Shaping a helical minibinder against a MerR family regulator

This site, on a MerR family transcriptional regulator from Bacillota, posed a problem of mixed chemistry. A proline, a tyrosine and two leucines offered nonpolar surface, but they lay among threonines, an arginine and two lysines. A binder had to cover the greasy parts without stranding charged groups away from water.

The target sequence, possibly one domain of the protein, was: MVTISEIAEKLGITTPTLRYYEKLGIIKNIERSTNGIRNYSEKDVNWLQFLLRLKKMKMPLAQIIRYAELRYQGDKTIGERRRILFLQKEHLLSQISELRDSLDYLEQKIQIYNAMEDSQPAHGAELSISKE

The starting minibinder of 67 residues was: QNNEELAEEFFEAMKDIMADLKESYPNGEKLLEILKKYEDKIKAGEIDEDEAFDGFIEEVMELAAEQ

A model of the two together, with the target as the first chain:
């Protein structure tokens, strides 16, 4: 069990961010100590780590809230939760395809310049400055 | 601590939340307008930081539900 300050530091987020997630229903049922301090279980920490990965993938907030609601309903919702993750996977694959196209274009440009540099010694007389 | 300092602390604490919301909502100007409203209420002594946080989140949640 860890306090809100400890988990915020561990995850590199602020304590208001954790309260925000609790207000949204993204994280629920946080235990409190006898002093009223929030204590996060290992299960809560693992969920928060997964949540942060979903956010880094740019999953829409509404989908993250829906995913969290389904998660707290238990194993009966695994099929629908898998569907949500599948749609996010398809989005990521589309982004990868766009980046791959950009990379391919850049590689072609680089290869053109490589051919031009290789041809300069063969086309020019002596590149005397390069021998120095 | 005076109300100006409390408003500044509120704004700094909300920076990560604002960055997250701007990626999720197309109208970042509306989000900033709402944040400034609650910051101004703190400056005026009308609410504390926790009330401002709750009010801000509730308004943003209403925007999310409309989308």
């Amino acid at each position: 069990m860890v306090t809100i300050s400890e988990i915020a530091e561990k995850l590199g987020i602020t304590t208001p961010t954790l309260r925000y997630y609790e207000k949204l229903g993204i994280i629920k049922n946080i235990e409190r100590s006898t002093n009223g301090i929030r204590n996060y279980s290992e299960k809560d920490v693992n969920w928060l780590q997964f949540l942060l990965r979903l956010k880094k993938m740019k999953m829409p907030l509404a989908q993250i809230i829906r995913y969290a609601e389904l998660r707290y309903q238990g194993d009966k919702t695994i099929g629908e939760r898998r569907r949500i993750l599948f749609l996010q996977k398809e989005h990521l694959l589309s982004q990868i395809s766009e980046l791959r196209d950009s990379l391919d274009y850049l590689e072609q440009k680089i290869q053109i310049y490589n051919a031009m540099e290789d041809s300069q010694p063969a086309h020019g007389a002596e590149l005397s400055i390069s021998k120095e | 601590q005076n109300n100006e300092e409390l408003a500044e602390e509120f704004f700094e604490a909300m920076k990560d939340i604002m960055a997250d919301l701007k990626e999720s909502y197309p109208n970042g100007e509306k989000l900033l307008e709402i944040l400034k409203k609650y910051e101004d209420k703190i400056k005026a002594g009308e609410i504390d930081e926790d009330e401002a946080f709750d009010g801000f989140i509730e308004e943003v949640m209403e925007l999310a539900a409309e989308q």

All structures and outcomes here were computed, and none was confirmed by experiment.

The binder first met the target with helices 1 and 3. Its I17, L21, F53 and I57 gathered around target Y20, while its A13 rested on target P16 and its M61 on target L24. Salt bridges joined binder D20 to target K55 and binder D50 to target R19. Each mutant was made from the best design so far, the incumbent.

The first mutant, L6R/S24N/I57M, had a far higher predicted affinity and became the incumbent. On helix 1, serine 24 had only grazed target L61, whereas asparagine lay against it and hydrogen-bonded to its backbone. On helix 3, methionine 57 covered target Y20 and K23 as isoleucine had, and binder position 6 stayed out of the interface. The longer reach of the amide was a plausible source of the gain, but no change was tested alone.

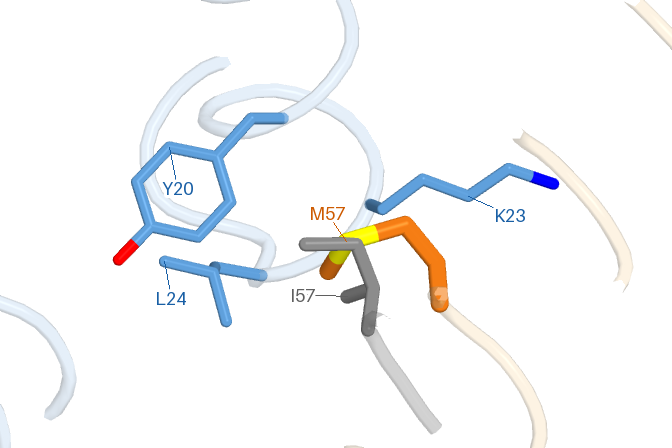
I57M beside target Y20, K23 and L24, with the old side chain gray, the new one orange and target residues blue. Here and below, any dashes link polar atoms that lie close in one sampled model; the text goes by what most predictions agree on, which may be fewer bonds.

K36R left predicted affinity about the same and was not kept. This helix 2 position held its positive charge, and neither side chain engaged the target.

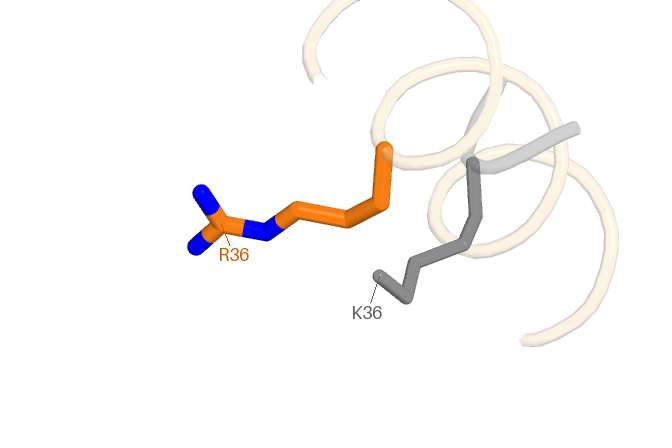
K36R, with no target residue near enough to draw.

With D20Y/E23R/D54E/M57L, predicted affinity was far lower, and the incumbent stood. Binder D20 had hydrogen-bonded to target Y20 and paired with target K55, while binder D54 had bridged to target R19 and K23. Binder M57 had covered target Y20 and K23, and binder E23 had no regular partner. The mutant could not be placed reliably, so its contacts were unknown. Losing negative charge opposite a basic surface may have contributed.

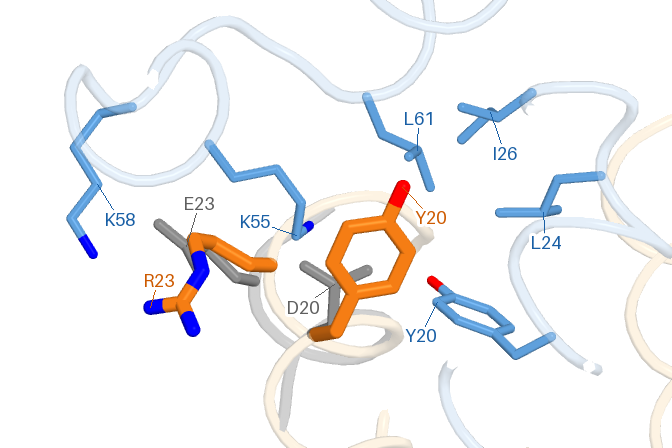
D20Y and E23R laid onto the earlier pose, near target Y20, L24, K55, K58 and L61.

D54Y alone gave a much lower predicted affinity and was dropped. It replaced the helix 3 carboxylate that had paired with target R19 and K23, and no convincing binding mode remained. A neutral ring cannot form those salt bridges, which suggested that the charge mattered, although the added bulk could also have hurt.

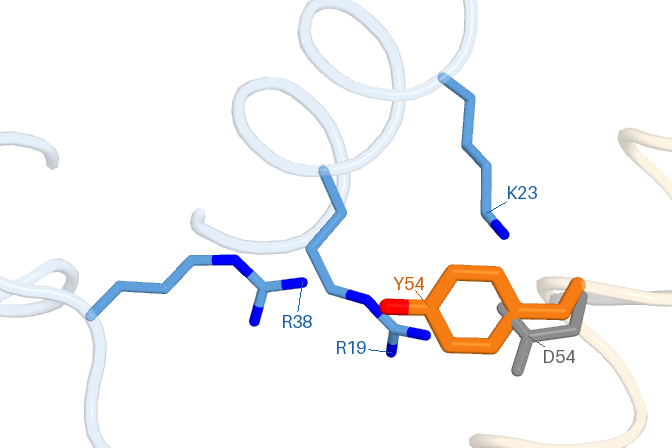
D54Y laid onto the earlier pose, with target R19, K23 and R38.

Next came K15Q/D16P/N27D/Y38Q, whose predicted affinity was higher, so all four changes were carried forward. Of these positions, only 16, on helix 1, reached the target. Aspartate there had brushed target T17, and proline brushed both T14 and T17. Nearby, binder A13 gained a backbone hydrogen bond to target T14 and settled against target T14 and P16. Proline usually disturbs a helix, but here it may have adjusted the backbone usefully. Its share could not be separated from the others.

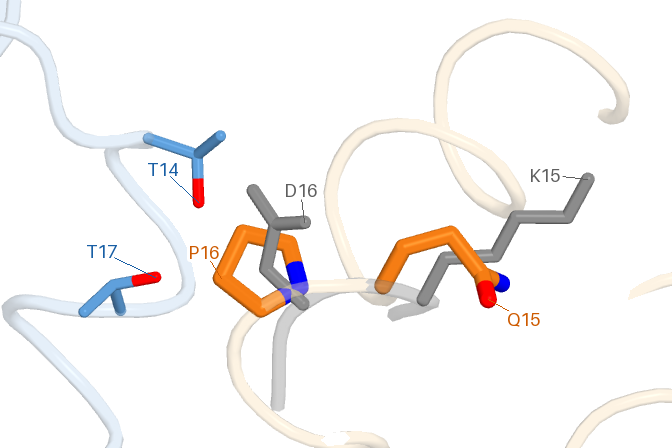
D16P and K15Q, with target T14 and T17.

Predicted affinity was far lower for F53V, which was discarded. From helix 3, phenylalanine had spanned target P16, R19, Y20 and K23. Valine reached only the first two, and binder M14 also lost its contact with target P16. The short, branched side chain apparently could not fill the space that the ring had occupied.

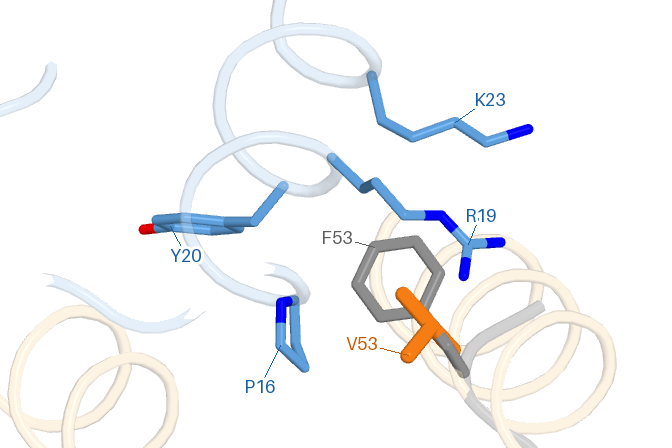
F53V among target P16, R19, Y20 and K23.

The mutant D20K/F53K/D54N/M61H came out far lower in predicted affinity, leaving the incumbent in place. It removed the acids paired with target K55 and R19, the central phenyl ring, and a methionine that had skimmed target K23 and L24. No dependable complex emerged. The new lysines were probably repelled by the basic site, but too much changed to blame any one position.

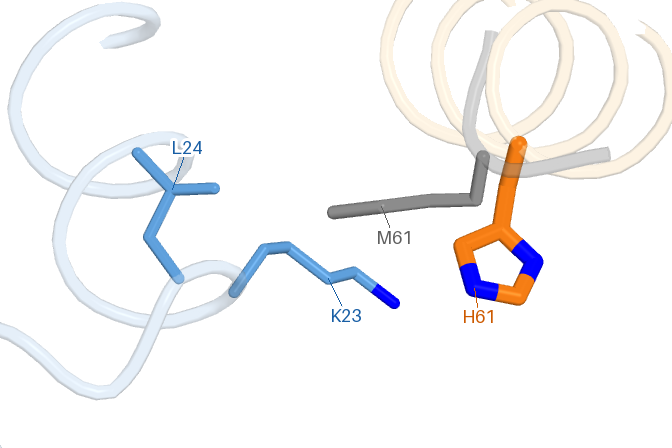
M61H laid onto the earlier pose, beside target K23 and L24.

N24Q made no appreciable difference to predicted affinity, and asparagine stayed. By then binder N24 touched target L61 only lightly. The longer glutamine made fuller contact with it, but that brought no evident benefit.

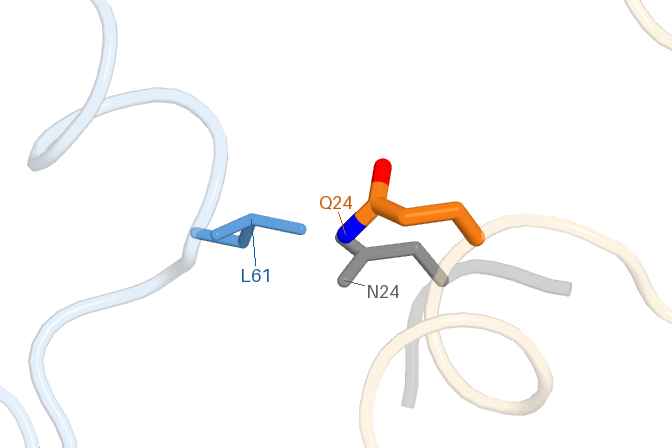
N24Q next to target L61.

For Y25L, predicted affinity was higher, and this mutant took over as incumbent. Neither tyrosine nor leucine made lasting contact with the target from this loop after helix 1, so the contacts did not explain the gain. An effect on the binder's own fold was one possibility.

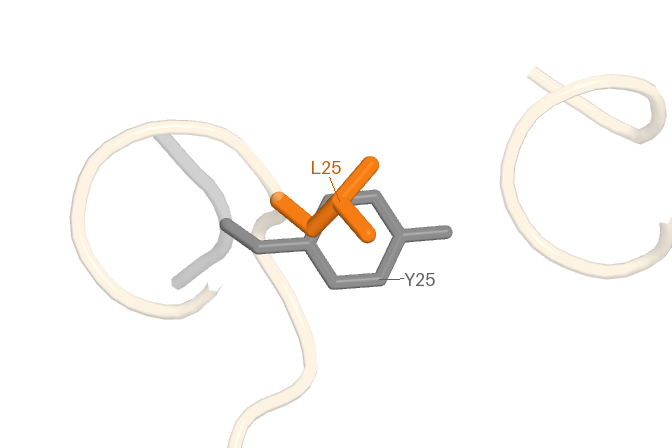
Y25L, with no target residue within drawing range.

After K43A, predicted affinity was essentially unchanged, and the lysine was retained. Neither residue reached the target from helix 2, so this particular charge seemed unimportant.

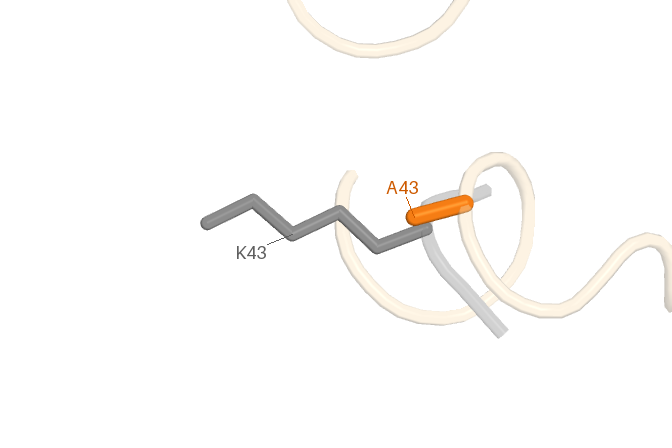
K43A, with no target residue close enough to show.

F53Y produced a far lower predicted affinity and was rejected. Tyrosine still lay against target P16 and R19, and it hydrogen-bonded to the backbone of target R19 and Y20, but it lost the packing that phenylalanine had made with target Y20 and K23. Accommodating the hydroxyl probably displaced the ring. Together with the valine result, this pointed to a need for a large, wholly nonpolar side chain.

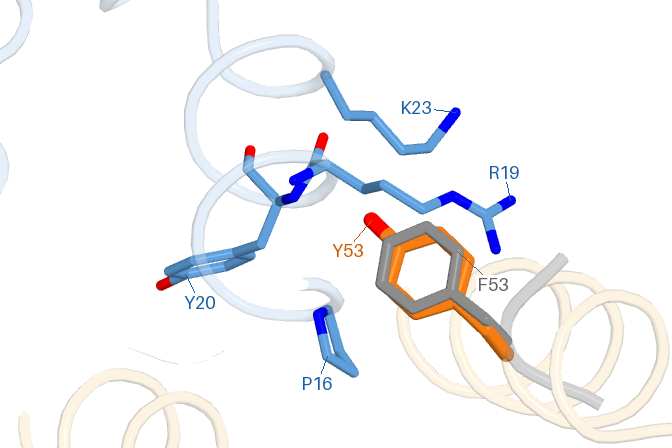
F53Y with target P16, R19, Y20 and K23.

With P16K, predicted affinity was much lower, so the proline stayed. It had lightly touched target T14 and T17, whereas lysine found no stable partner, and the binder shifted. Binder A13 lost its hydrogen bond to target T14 and its packing against target T14 and P16. Further along the helix, binder N24 gained contact with target K55 and hydrogen bonds to the backbone of target K55 and M59, which evidently did not compensate. Since aspartate had been tolerated earlier, lysine's length or charge may have mattered as well as the loss of proline.

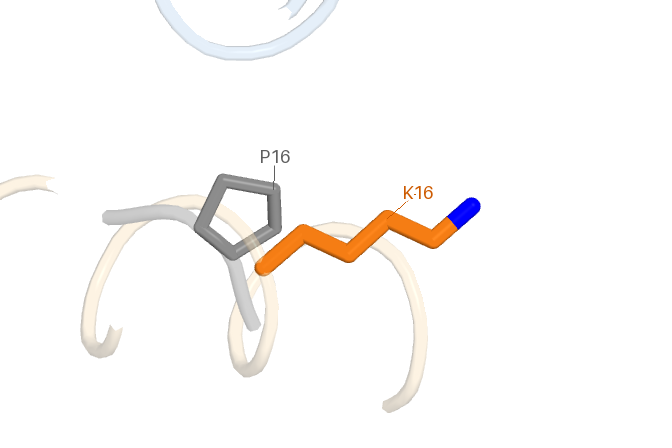
P16K, with the old binder laid onto the new pose and no target residue near enough to draw.

The combination P16F/L21E/D50F had a far lower predicted affinity and was set aside. It took away the proline near target T14 and T17, put a carboxylate where leucine had leaned on target Y20, and removed an acid paired with target R19. The mutant's placement was too uncertain to read, and any of these changes could have been costly.

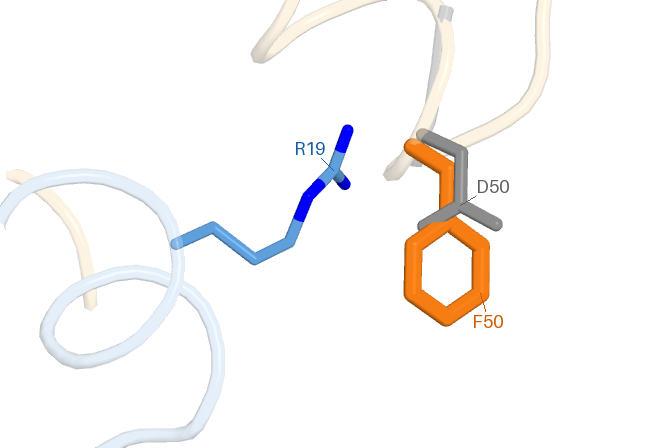
D50F laid onto the earlier pose, facing target R19.

Predicted affinity for D20K/F53V/M57E fell far below the incumbent's, and the changes were dropped. All three original residues had contacted target Y20, and binder D20 had also paired with target K55. No trustworthy arrangement was found. F53V had been damaging by itself, so the result said little about the two charged replacements.

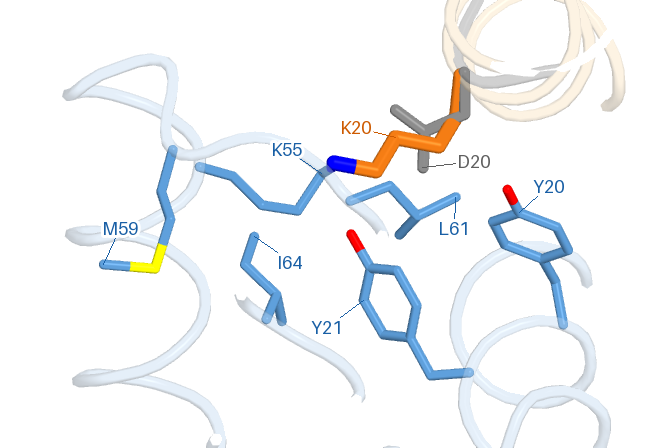
D20K laid onto the earlier pose, near target Y20, Y21, K55, M59 and L61.

E9D held predicted affinity roughly level and was not adopted. It shortened an acid on helix 1 that stayed clear of the target in either form.

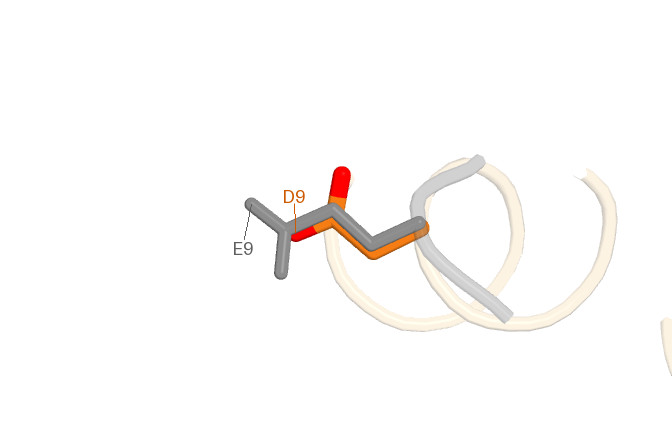
E9D, with no target residue close enough to appear.

I17V gave a higher predicted affinity and was carried forward. On helix 1, valine met target P16, T17 and Y20 just as isoleucine had. Elsewhere, binder P16 now sat firmly against target T14, and binder D50 added packing to its salt bridge with target R19. Removing a single carbon may have let the two surfaces seat more closely.

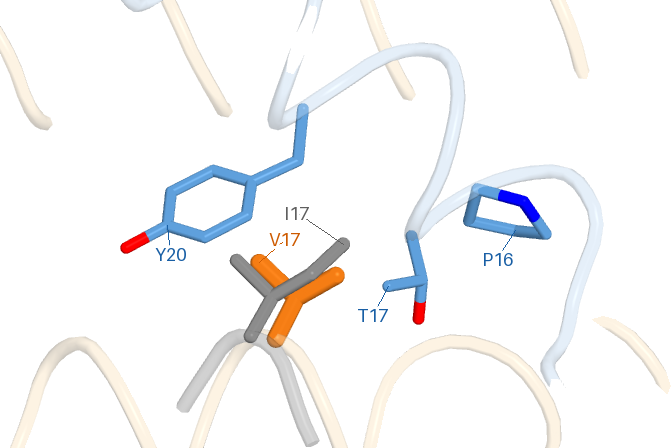
I17V against target P16, T17 and Y20.

V17W made predicted affinity far lower, and valine was retained. Where valine had fitted against target P16, T17 and Y20, tryptophan yielded no credible complex. The order of valine, then isoleucine, then tryptophan suggested a tight space with no room for an indole.

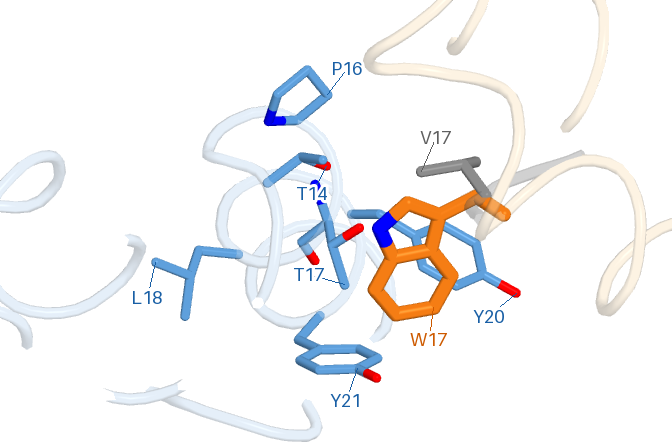
V17W laid onto the earlier pose, among target T14, P16, T17, Y20 and Y21.

With E33Q, predicted affinity was about the same, and the incumbent stood. Neither the acid nor its amide engaged the target from helix 2.

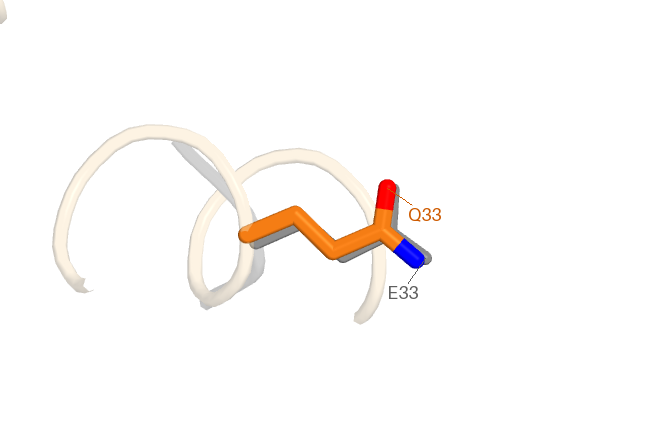
E33Q, with no target residue near enough to include.

The best design overall carried L6R/K15Q/D16P/I17V/S24N/Y25L/N27D/Y38Q/I57M. Its predicted affinity was far higher than that of the starting design, and its interface was modelled with confidence.

Its sequence was: QNNEERAEEFFEAMQPVMADLKENLPDGEKLLEILKKQEDKIKAGEIDEDEAFDGFMEEVMELAAEQ

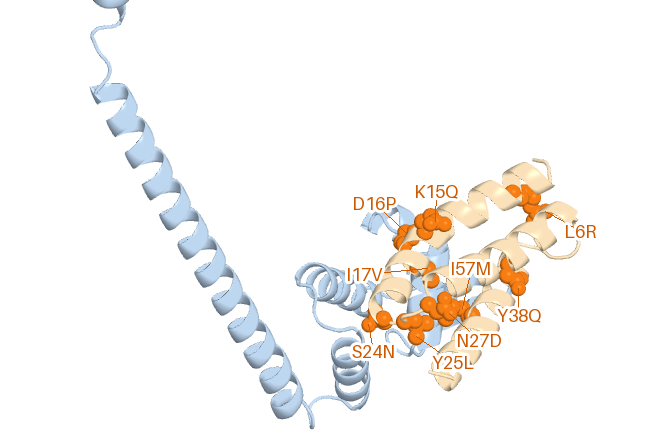
The whole final complex, with the target pale blue, the binder pale orange and side chains that differ from the start as orange spheres.

Taken together, the predictions favored a closely fitted nonpolar patch over target P16 and Y20, built from binder A13, M14, V17, L21, F53 and M57. The clearest preferences were for a small branched side chain at binder position 17 and for phenylalanine at 53. Around that patch they favored acids facing the target's basic residues, with binder D20 at target K55 and binder D50 and D54 at target R19, although only D54 was tested alone. At the edges, the favored design had a proline at position 16, a backbone hydrogen bond from its A13 to target T14, and an amide at position 24 against target L61, where asparagine and glutamine did about equally well.

The changes to avoid, by these predictions, were great bulk at binder position 17, a smaller side chain or an added hydroxyl at 53, lysine at 16 and tyrosine at 54. Combinations that stripped interface acids or put charges into the nonpolar patch also fared badly, and new hydrogen bonds did not rescue predicted affinity when they came at the cost of existing packing.